Designing a minibinder for an enterococcal cellobiose transporter subunit

An arginine on a loop stands out among the leucines and small residues of this binding site. The target is subunit IIB of the PTS cellobiose transporter from an unclassified Enterococcus. All structures and binding effects here are computed rather than measured, and may be mistaken.

Target sequence: MEKVVFIDRSTLAGSLIKIFARNIQMLSEDQISVTVLTPERLASYRFSQEKIVLVDPLLSLTDPMIHQTIPPRIKRLSFPAKHYSGMNTEGILELIQQA

Starting binder: GMVKLKVTFKDGRVVEREFDADTEEGIERALLWHHNEARQAEVDLIEITGDISDELARELQDHAEDIAEIIEMANRERQ

The predicted pose of the binder on its target:
């Protein structure tokens, strides 16, 4: 089981990032586990075996809250706006698998 | 309670739909519906009304603004 983190700007329970997270877990038949965090919760999150962090398109990877809190060993990418706007779960899954 | 999303497009068309604001499923459906409408044509205004808290109304409005910005980002990525 691979672990990934999505950084979500929204606090809504049904946000699109959370929908993506649920759909990735379903599409991967639970072989990928997704944890969704806001930037505030990221500051206290303890990384262990996470493969990749995908960050909301409206947040910058260079934001100190993002850049400084993710261990250097963990790959980080922006959630592609084209996949987000198109609800392209398979595109996000491919990104996770190729990491 | 029920929440109503009313979307007015730049060309003057108006669409609206009600959702159950008391469940996560209803909120998810509202967000997906709005997202789909905003992808179809340029939105001029969204109005959010109904029997909902001020906090939820603000969160829905913030989401609508975020979606518009992300769609613009996606369009720039294709150029």
């Amino acid at each position: 089981m691979e672990k990934v983190v999505f950084i979500d700007r929204s606090t809504l329970a049904g946000s699109l990032i959370k929908i993506f997270a649920r759909n990735i877990q379903m599409l991967s038949e639970d072989q990928i586990s997704v944890t969704v965090l806001t930037p505030e919760r990221l500051a206290s999150y303890r990384f262990s075996q996470e493969k990749i962090v995908l960050v909301d398109p409206l947040l910058s990877l260079t934001d100190p809250m993002i850049h400084q809190t993710i261990p250097p060993r963990i790959k980080r990418l922006s959630f592609p706006a084209k996949h987000y706007s198109g609800m392209n779960t398979e595109g996000i899954l491919e990104l996770i698998q190729q990491a | 309670g029920m929440v109503k999303l009313k979307v007015t497009f730049k060309d003057g068309r108006v669409v609206e739909r009600e959702f159950d604001a008391d469940t996560e499923e209803g909120i998810e459906r509202a967000l997906l519906w709005h997202h789909n409408e905003a992808r179809q044509a340029e939105v001029d205004l969204i109005e959010i009304t109904g029997d909902i808290s001020d906090e939820l109304a603000r969160e829905l409005q913030d989401h609508a603004e975020d979606i518009a910005e992300i769609i613009e980002m996606a369009n720039r990525e294709r150029q």

The binder meets the target with two helices. The first lies over target Leu16, Ile19 and Met87, and the second runs from target Leu12 past Leu58 to Ala81. Every swap is made in the binder, and each variant is built on and compared with the baseline, the best design so far.

1. What happens on changing glutamine 40 to arginine and aspartate 54 to proline? Result: Predicted affinity falls, and the starting design remains the baseline. Neither position holds a contact with the target before or after. Binder Leu32 leaves target Ile19 while new packing appears elsewhere, so the contacts offer no clear explanation.

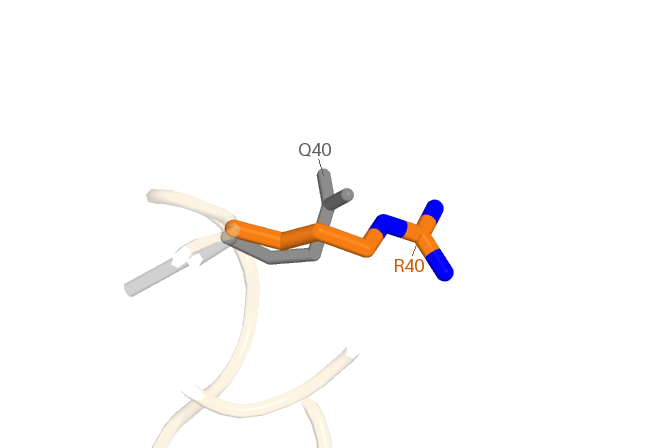
Glutamine 40 to arginine, with the old side chain gray and the new one orange; target residues, blue in close-ups, are too distant to appear. Only one of the repeated predictions is pictured each time, with dashes for its possible hydrogen bonds; the text goes by what most predictions agree on, which may be fewer bonds.

2. How does the binder fare with leucine 31 to phenylalanine and glutamate 69 to alanine? Result: A predicted loss, so neither is kept. Position 31 still rests against target Leu12 and position 69 against target Leu58, but binder Glu77 loses its hydrogen bond to the backbone of target Lys82. The altered side-chain sizes may shift how the helices sit.

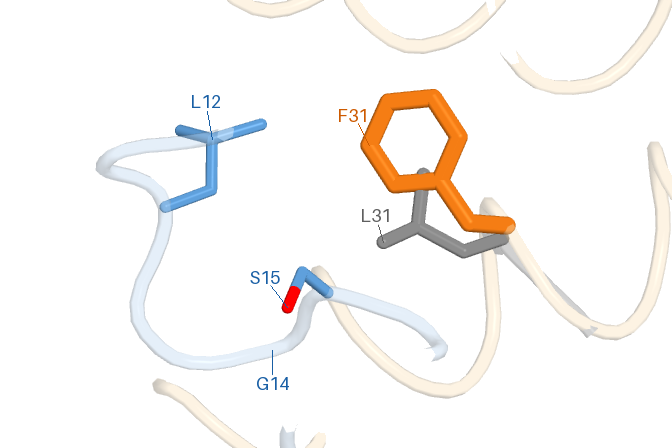
Leucine 31 to phenylalanine, with target Leu12, Gly14 and Ser15.

3. What comes of histidine 34 to valine, aspartate 54 to proline and leucine 60 to isoleucine? Result: Predicted affinity is about level, and the baseline stays. Positions 34 and 54 make no lasting target contact, and position 60 gives up only a faint touch on target Leu12, which may be why so little changes.

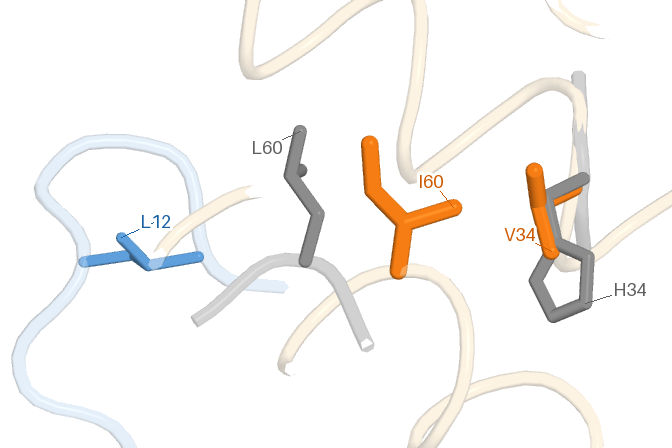
Leucine 60 to isoleucine and histidine 34 to valine, with target Leu12.

4. What follows from glutamate 24 to leucine, arginine 39 to glutamine and alanine 74 to leucine? Result: A large predicted loss, with no reliable bound structure. In the baseline, Glu24 touches target Ala13, Arg39 hydrogen-bonds to the backbone of target Ser85, and Ala74 fits against target Ala81 and Lys82. Glutamine may fall short of that backbone, or Leu74 may crowd its neighbours.

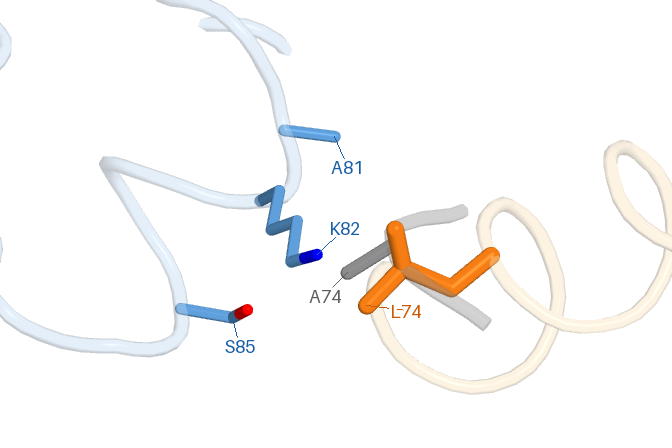
Alanine 74 to leucine, with target Ala81, Lys82 and Ser85.

5. What do leucine 60 to glutamine and aspartate 66 to serine do? Result: Predicted affinity falls sharply, and the binder's placement becomes uncertain. Neutral serine cannot replace the salt bridge from Asp66 to target Arg9, a plausible cause. Glutamine also puts a polar group near target Leu12.

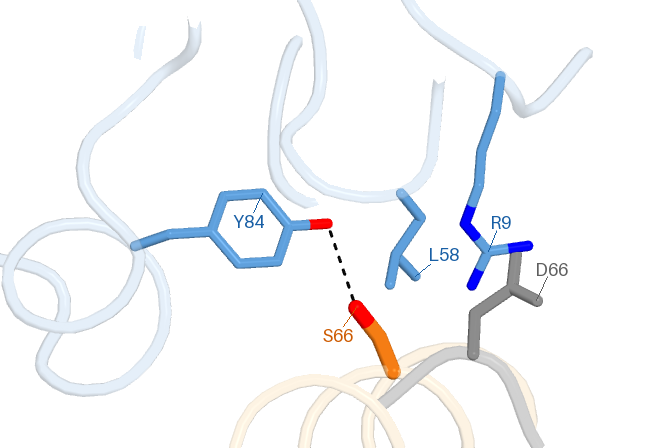
Aspartate 66 to serine, with target Arg9, Leu58 and Tyr84.

6. What about glutamate 59 to histidine with glutamate 69 to alanine? Result: The predicted loss is large, leaving no dependable model of the complex. Baseline Glu59 hydrogen-bonds to target Thr11, a link that a histidine ring may not reproduce. Alanine also offers target Leu58 less surface.

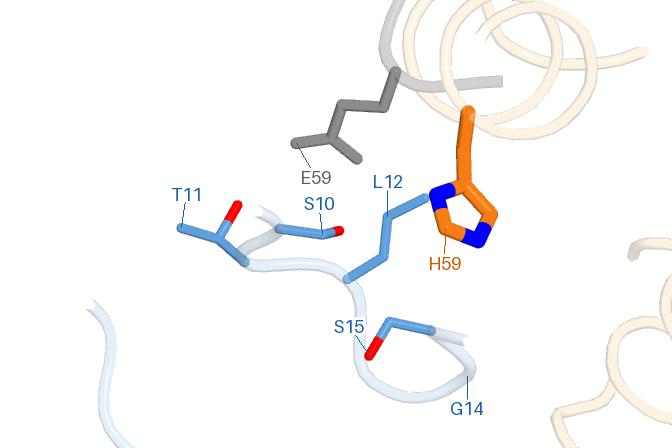
Glutamate 59 to histidine, with target Ser10, Thr11 and Leu12.

7. How do glutamate 69 to leucine and arginine 78 to leucine fare? Result: Predicted affinity rises, and this variant becomes the baseline. Leu69 keeps the contact with target Leu58, plausibly a better match for that nonpolar side chain than a charged residue. Position 78 loses a marginal touch on target Ser85, and binder Leu60 settles against target Leu12. Either swap could be responsible.

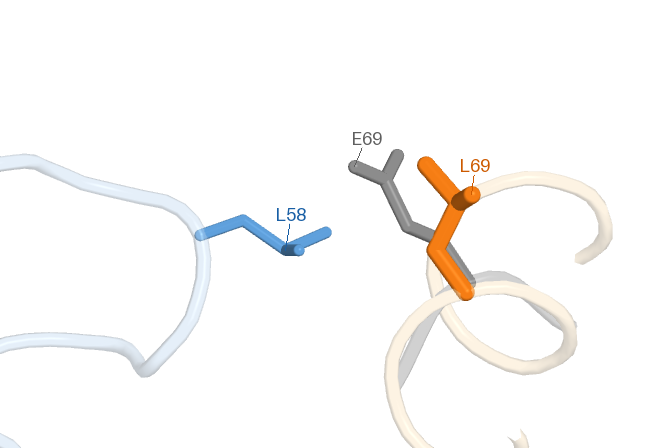
Glutamate 69 to leucine, with target Leu58.

8. What is the effect of histidine 35 to isoleucine and glutamate 77 to glutamine? Result: A large predicted gain, and both swaps enter the baseline. Ile35 gives up histidine's hydrogen bond to the backbone of target Ser85 and its contact with target Met87, and lies against target Leu16, Tyr84 and Ser85. Binder His63 gains a hydrogen bond to the backbone of target Leu16, while position 77 still only grazes the target. Nonpolar packing may help, though the swaps are not tested separately.

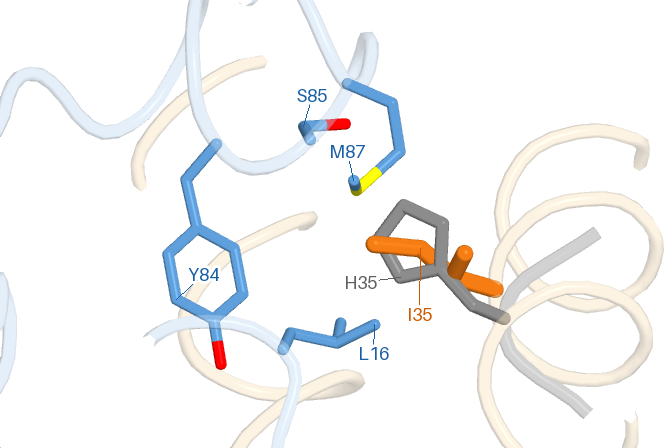
Histidine 35 to isoleucine, with target Leu16, Tyr84, Ser85 and Met87.

9. Where do arginine 39 to glutamine and glutamate 59 to lysine lead? Result: Predicted affinity falls steeply, and the binder cannot be placed with confidence. Both original residues form hydrogen bonds, Arg39 to the backbone of target Ser85 and Glu59 to target Thr11. Glutamine is shorter than arginine, and lysine's charged tip cannot accept a hydrogen bond, so either link may fail.

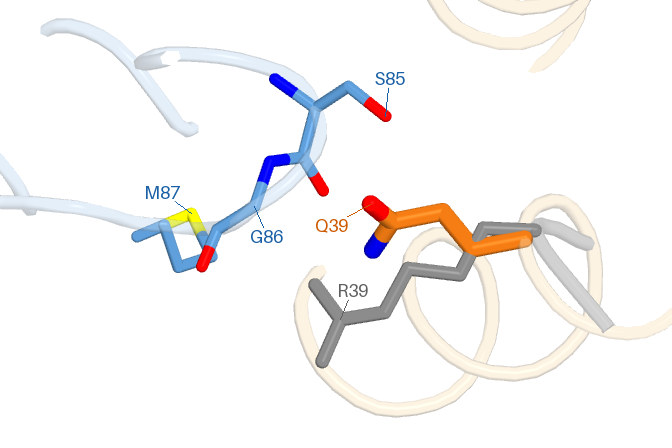
Arginine 39 to glutamine, overlaid on the earlier design's pose, with target Ser85, Gly86 and Met87.

10. What happens with leucine 56 to phenylalanine, leucine 69 to glutamate and glutamine 77 to glutamate? Result: A predicted loss, and the baseline holds. Phe56 makes fuller contact with target Leu12, and position 77 stays peripheral. Returning a charge beside target Leu58 may be the cost, which would agree with variant 7.

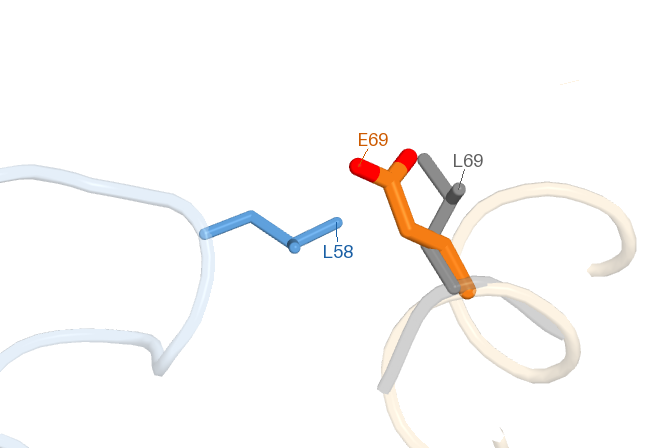
Leucine 69 to glutamate, with target Leu58.

11. How does the design respond to leucine 31 to methionine and isoleucine 70 to methionine? Result: With a large predicted loss and no trustworthy binding arrangement. Baseline Leu31 meets target Ser15 and Leu16, while Ile70 nestles among target Pro57, Leu58, Ala81 and Tyr84. Methionine is also nonpolar, but its longer, flexible chain may fit either spot poorly.

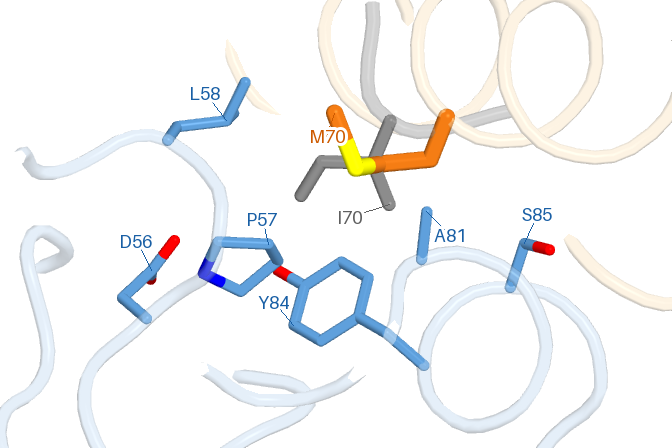
Isoleucine 70 to methionine, with target Pro57, Leu58, Ala81 and Tyr84.

12. What do glutamate 24 to methionine and isoleucine 35 to tyrosine bring? Result: Predicted affinity falls far, and the bound position is unresolved. Tyrosine may be too bulky for the space Ile35 occupies by target Leu16, Tyr84 and Ser85. Replacing Glu24 beside target Ala13 could matter too, as in variant 4.

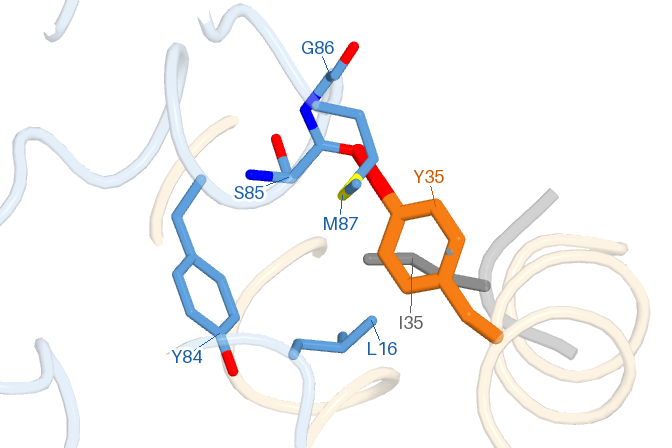
Isoleucine 35 to tyrosine, with target Leu16, Tyr84, Ser85 and Met87.

13. What comes of isoleucine 35 to histidine, histidine 63 to lysine and glutamine 77 to glutamate? Result: A large predicted loss. His35 hydrogen-bonds to the backbones of target Tyr84 and Ser85. But where His63 lies against target Ser10, Leu12, Ser15 and Leu16, lysine only brushes Ser10 and loses the backbone hydrogen bond to Leu16. Binder Glu59 also lets go of target Thr11, suggesting that the ring at 63 helps seat this region.

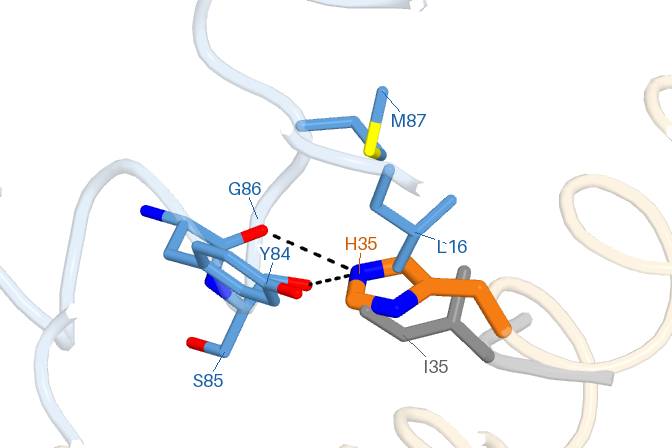
Isoleucine 35 to histidine, with target Leu16, Tyr84, Ser85, Gly86 and Met87.

14. What about aspartate 66 to threonine with leucine 69 to valine? Result: Predicted affinity falls heavily, and no convincing complex emerges. As in variant 5, the charge that pairs with target Arg9 is gone. Valine also has less reach toward target Leu58, and both new residues branch near the backbone, which may strain the helix.

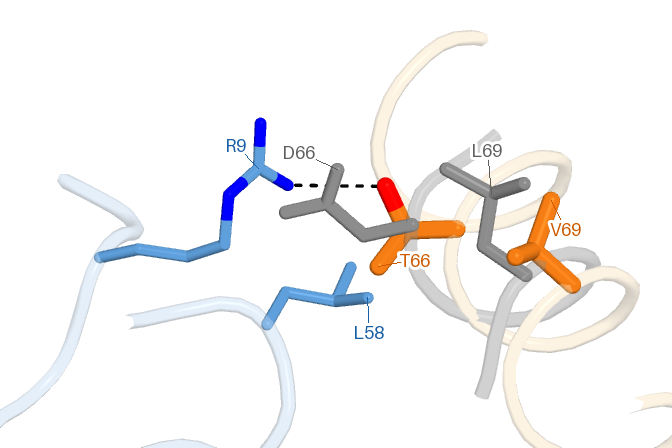
Aspartate 66 to threonine and leucine 69 to valine, with target Arg9 and Leu58.

15. How do leucine 32 to arginine and alanine 74 to leucine turn out? Result: They bring a large predicted loss and leave the binder's position in doubt. Arginine puts a charge where Leu32 meets the target's nonpolar Ile19 and Met87. Leu74, also present in variant 4, may be too big beside target Ala81 and Lys82.

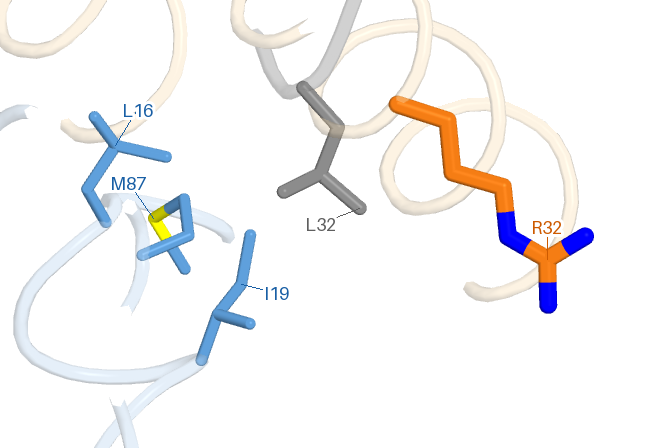
Leucine 32 to arginine, overlaid on the earlier design's pose, with target Leu16, Ile19 and Met87.

16. What follows from leucine 56 to glutamate and isoleucine 70 to leucine? Result: Predicted affinity falls sharply. Position 56 still skims target Leu12 and Leu70 keeps isoleucine's partners, so their own contacts do not explain it. Elsewhere, binder Glu59 loses its hydrogen bond to target Thr11 and binder His63 leaves target Leu12, hinting at a shifted fit.

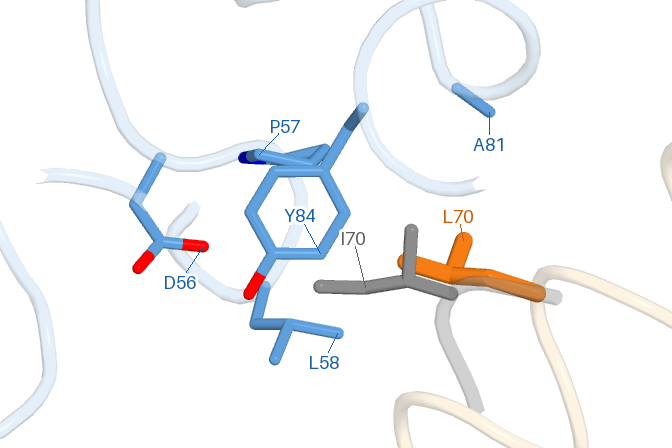
Isoleucine 70 to leucine, with target Pro57, Leu58, Ala81 and Tyr84.

17. What is the effect of glutamate 28 to lysine and arginine 39 to lysine? Result: A large predicted loss, without a credible bound structure. Glu28 forms a salt bridge with target Arg22, which lysine would probably repel. Lys39 stays positive but may miss arginine's hydrogen bond to the backbone of target Ser85.

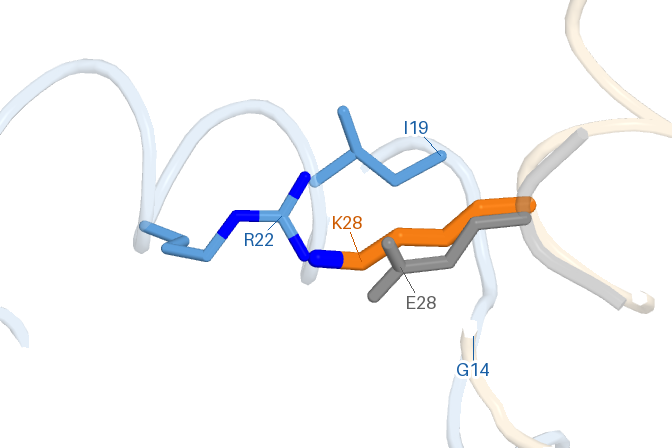
Glutamate 28 to lysine, overlaid on the earlier design's pose, with target Gly14, Ile19 and Arg22.

18. What happens with isoleucine 35 to histidine, glutamate 55 to glutamine and glutamine 77 to glutamate? Result: Predicted affinity rises, giving a new baseline. His35 regains target Met87 and hydrogen-bonds to the backbones of target Tyr84 and Ser85, while position 77 remains marginal. Variant 13 shares both reversions, which points to Lys63 as its likely problem. Only Gln55 separates this design from variant 7, so it accounts for the predicted gain over that design. It has no steady target contact, and the reason is unclear.

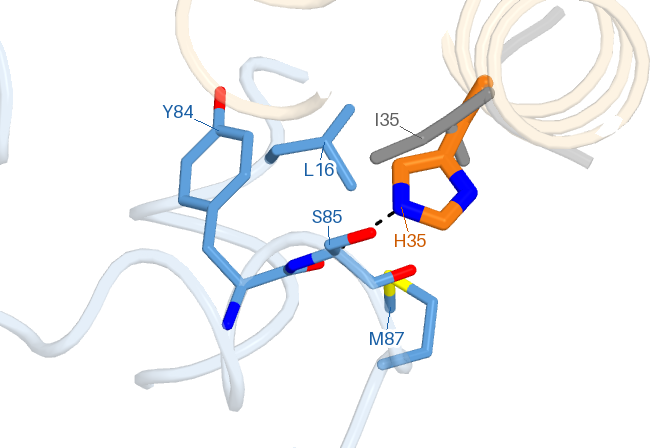
Isoleucine 35 to histidine, with target Leu16, Tyr84, Ser85 and Met87.

Variant 18 is the best overall, with a confidently modelled interface and a large predicted gain over the start. It carries glutamate 55 to glutamine, glutamate 69 to leucine and arginine 78 to leucine.

Final binder: GMVKLKVTFKDGRVVEREFDADTEEGIERALLWHHNEARQAEVDLIEITGDISDQLARELQDHAEDIALIIEMANRELQ

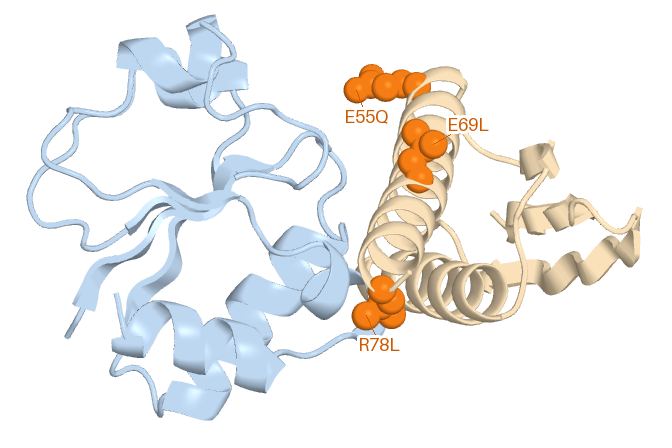
The final complex, with the target pale blue, the binder pale orange and the side chains that differ from the start as orange spheres.

The predictions favor a nonpolar binder face supported by well-placed polar groups, though the combined swaps make most single-position lessons inferences. Binder Leu32 covers target Ile19 and Met87, binder Leu69 meets target Leu58, and binder Ile70 fits among target Pro57, Leu58, Ala81 and Tyr84, with a small Ala74 nearby. Acidic side chains at binder positions 28, 59 and 66 pair with target Arg22, Thr11 and Arg9, respectively. Binder Arg39 and His63 hydrogen-bond to the target backbone, position 35 accepts histidine or isoleucine, and glutamine is preferred to glutamate at 55. The predictions argue against removing those interface acids or replacing Arg39 or His63. They also disfavor a charge at 32, extra bulk at 35 or 74, and even similar nonpolar substitutes at 70.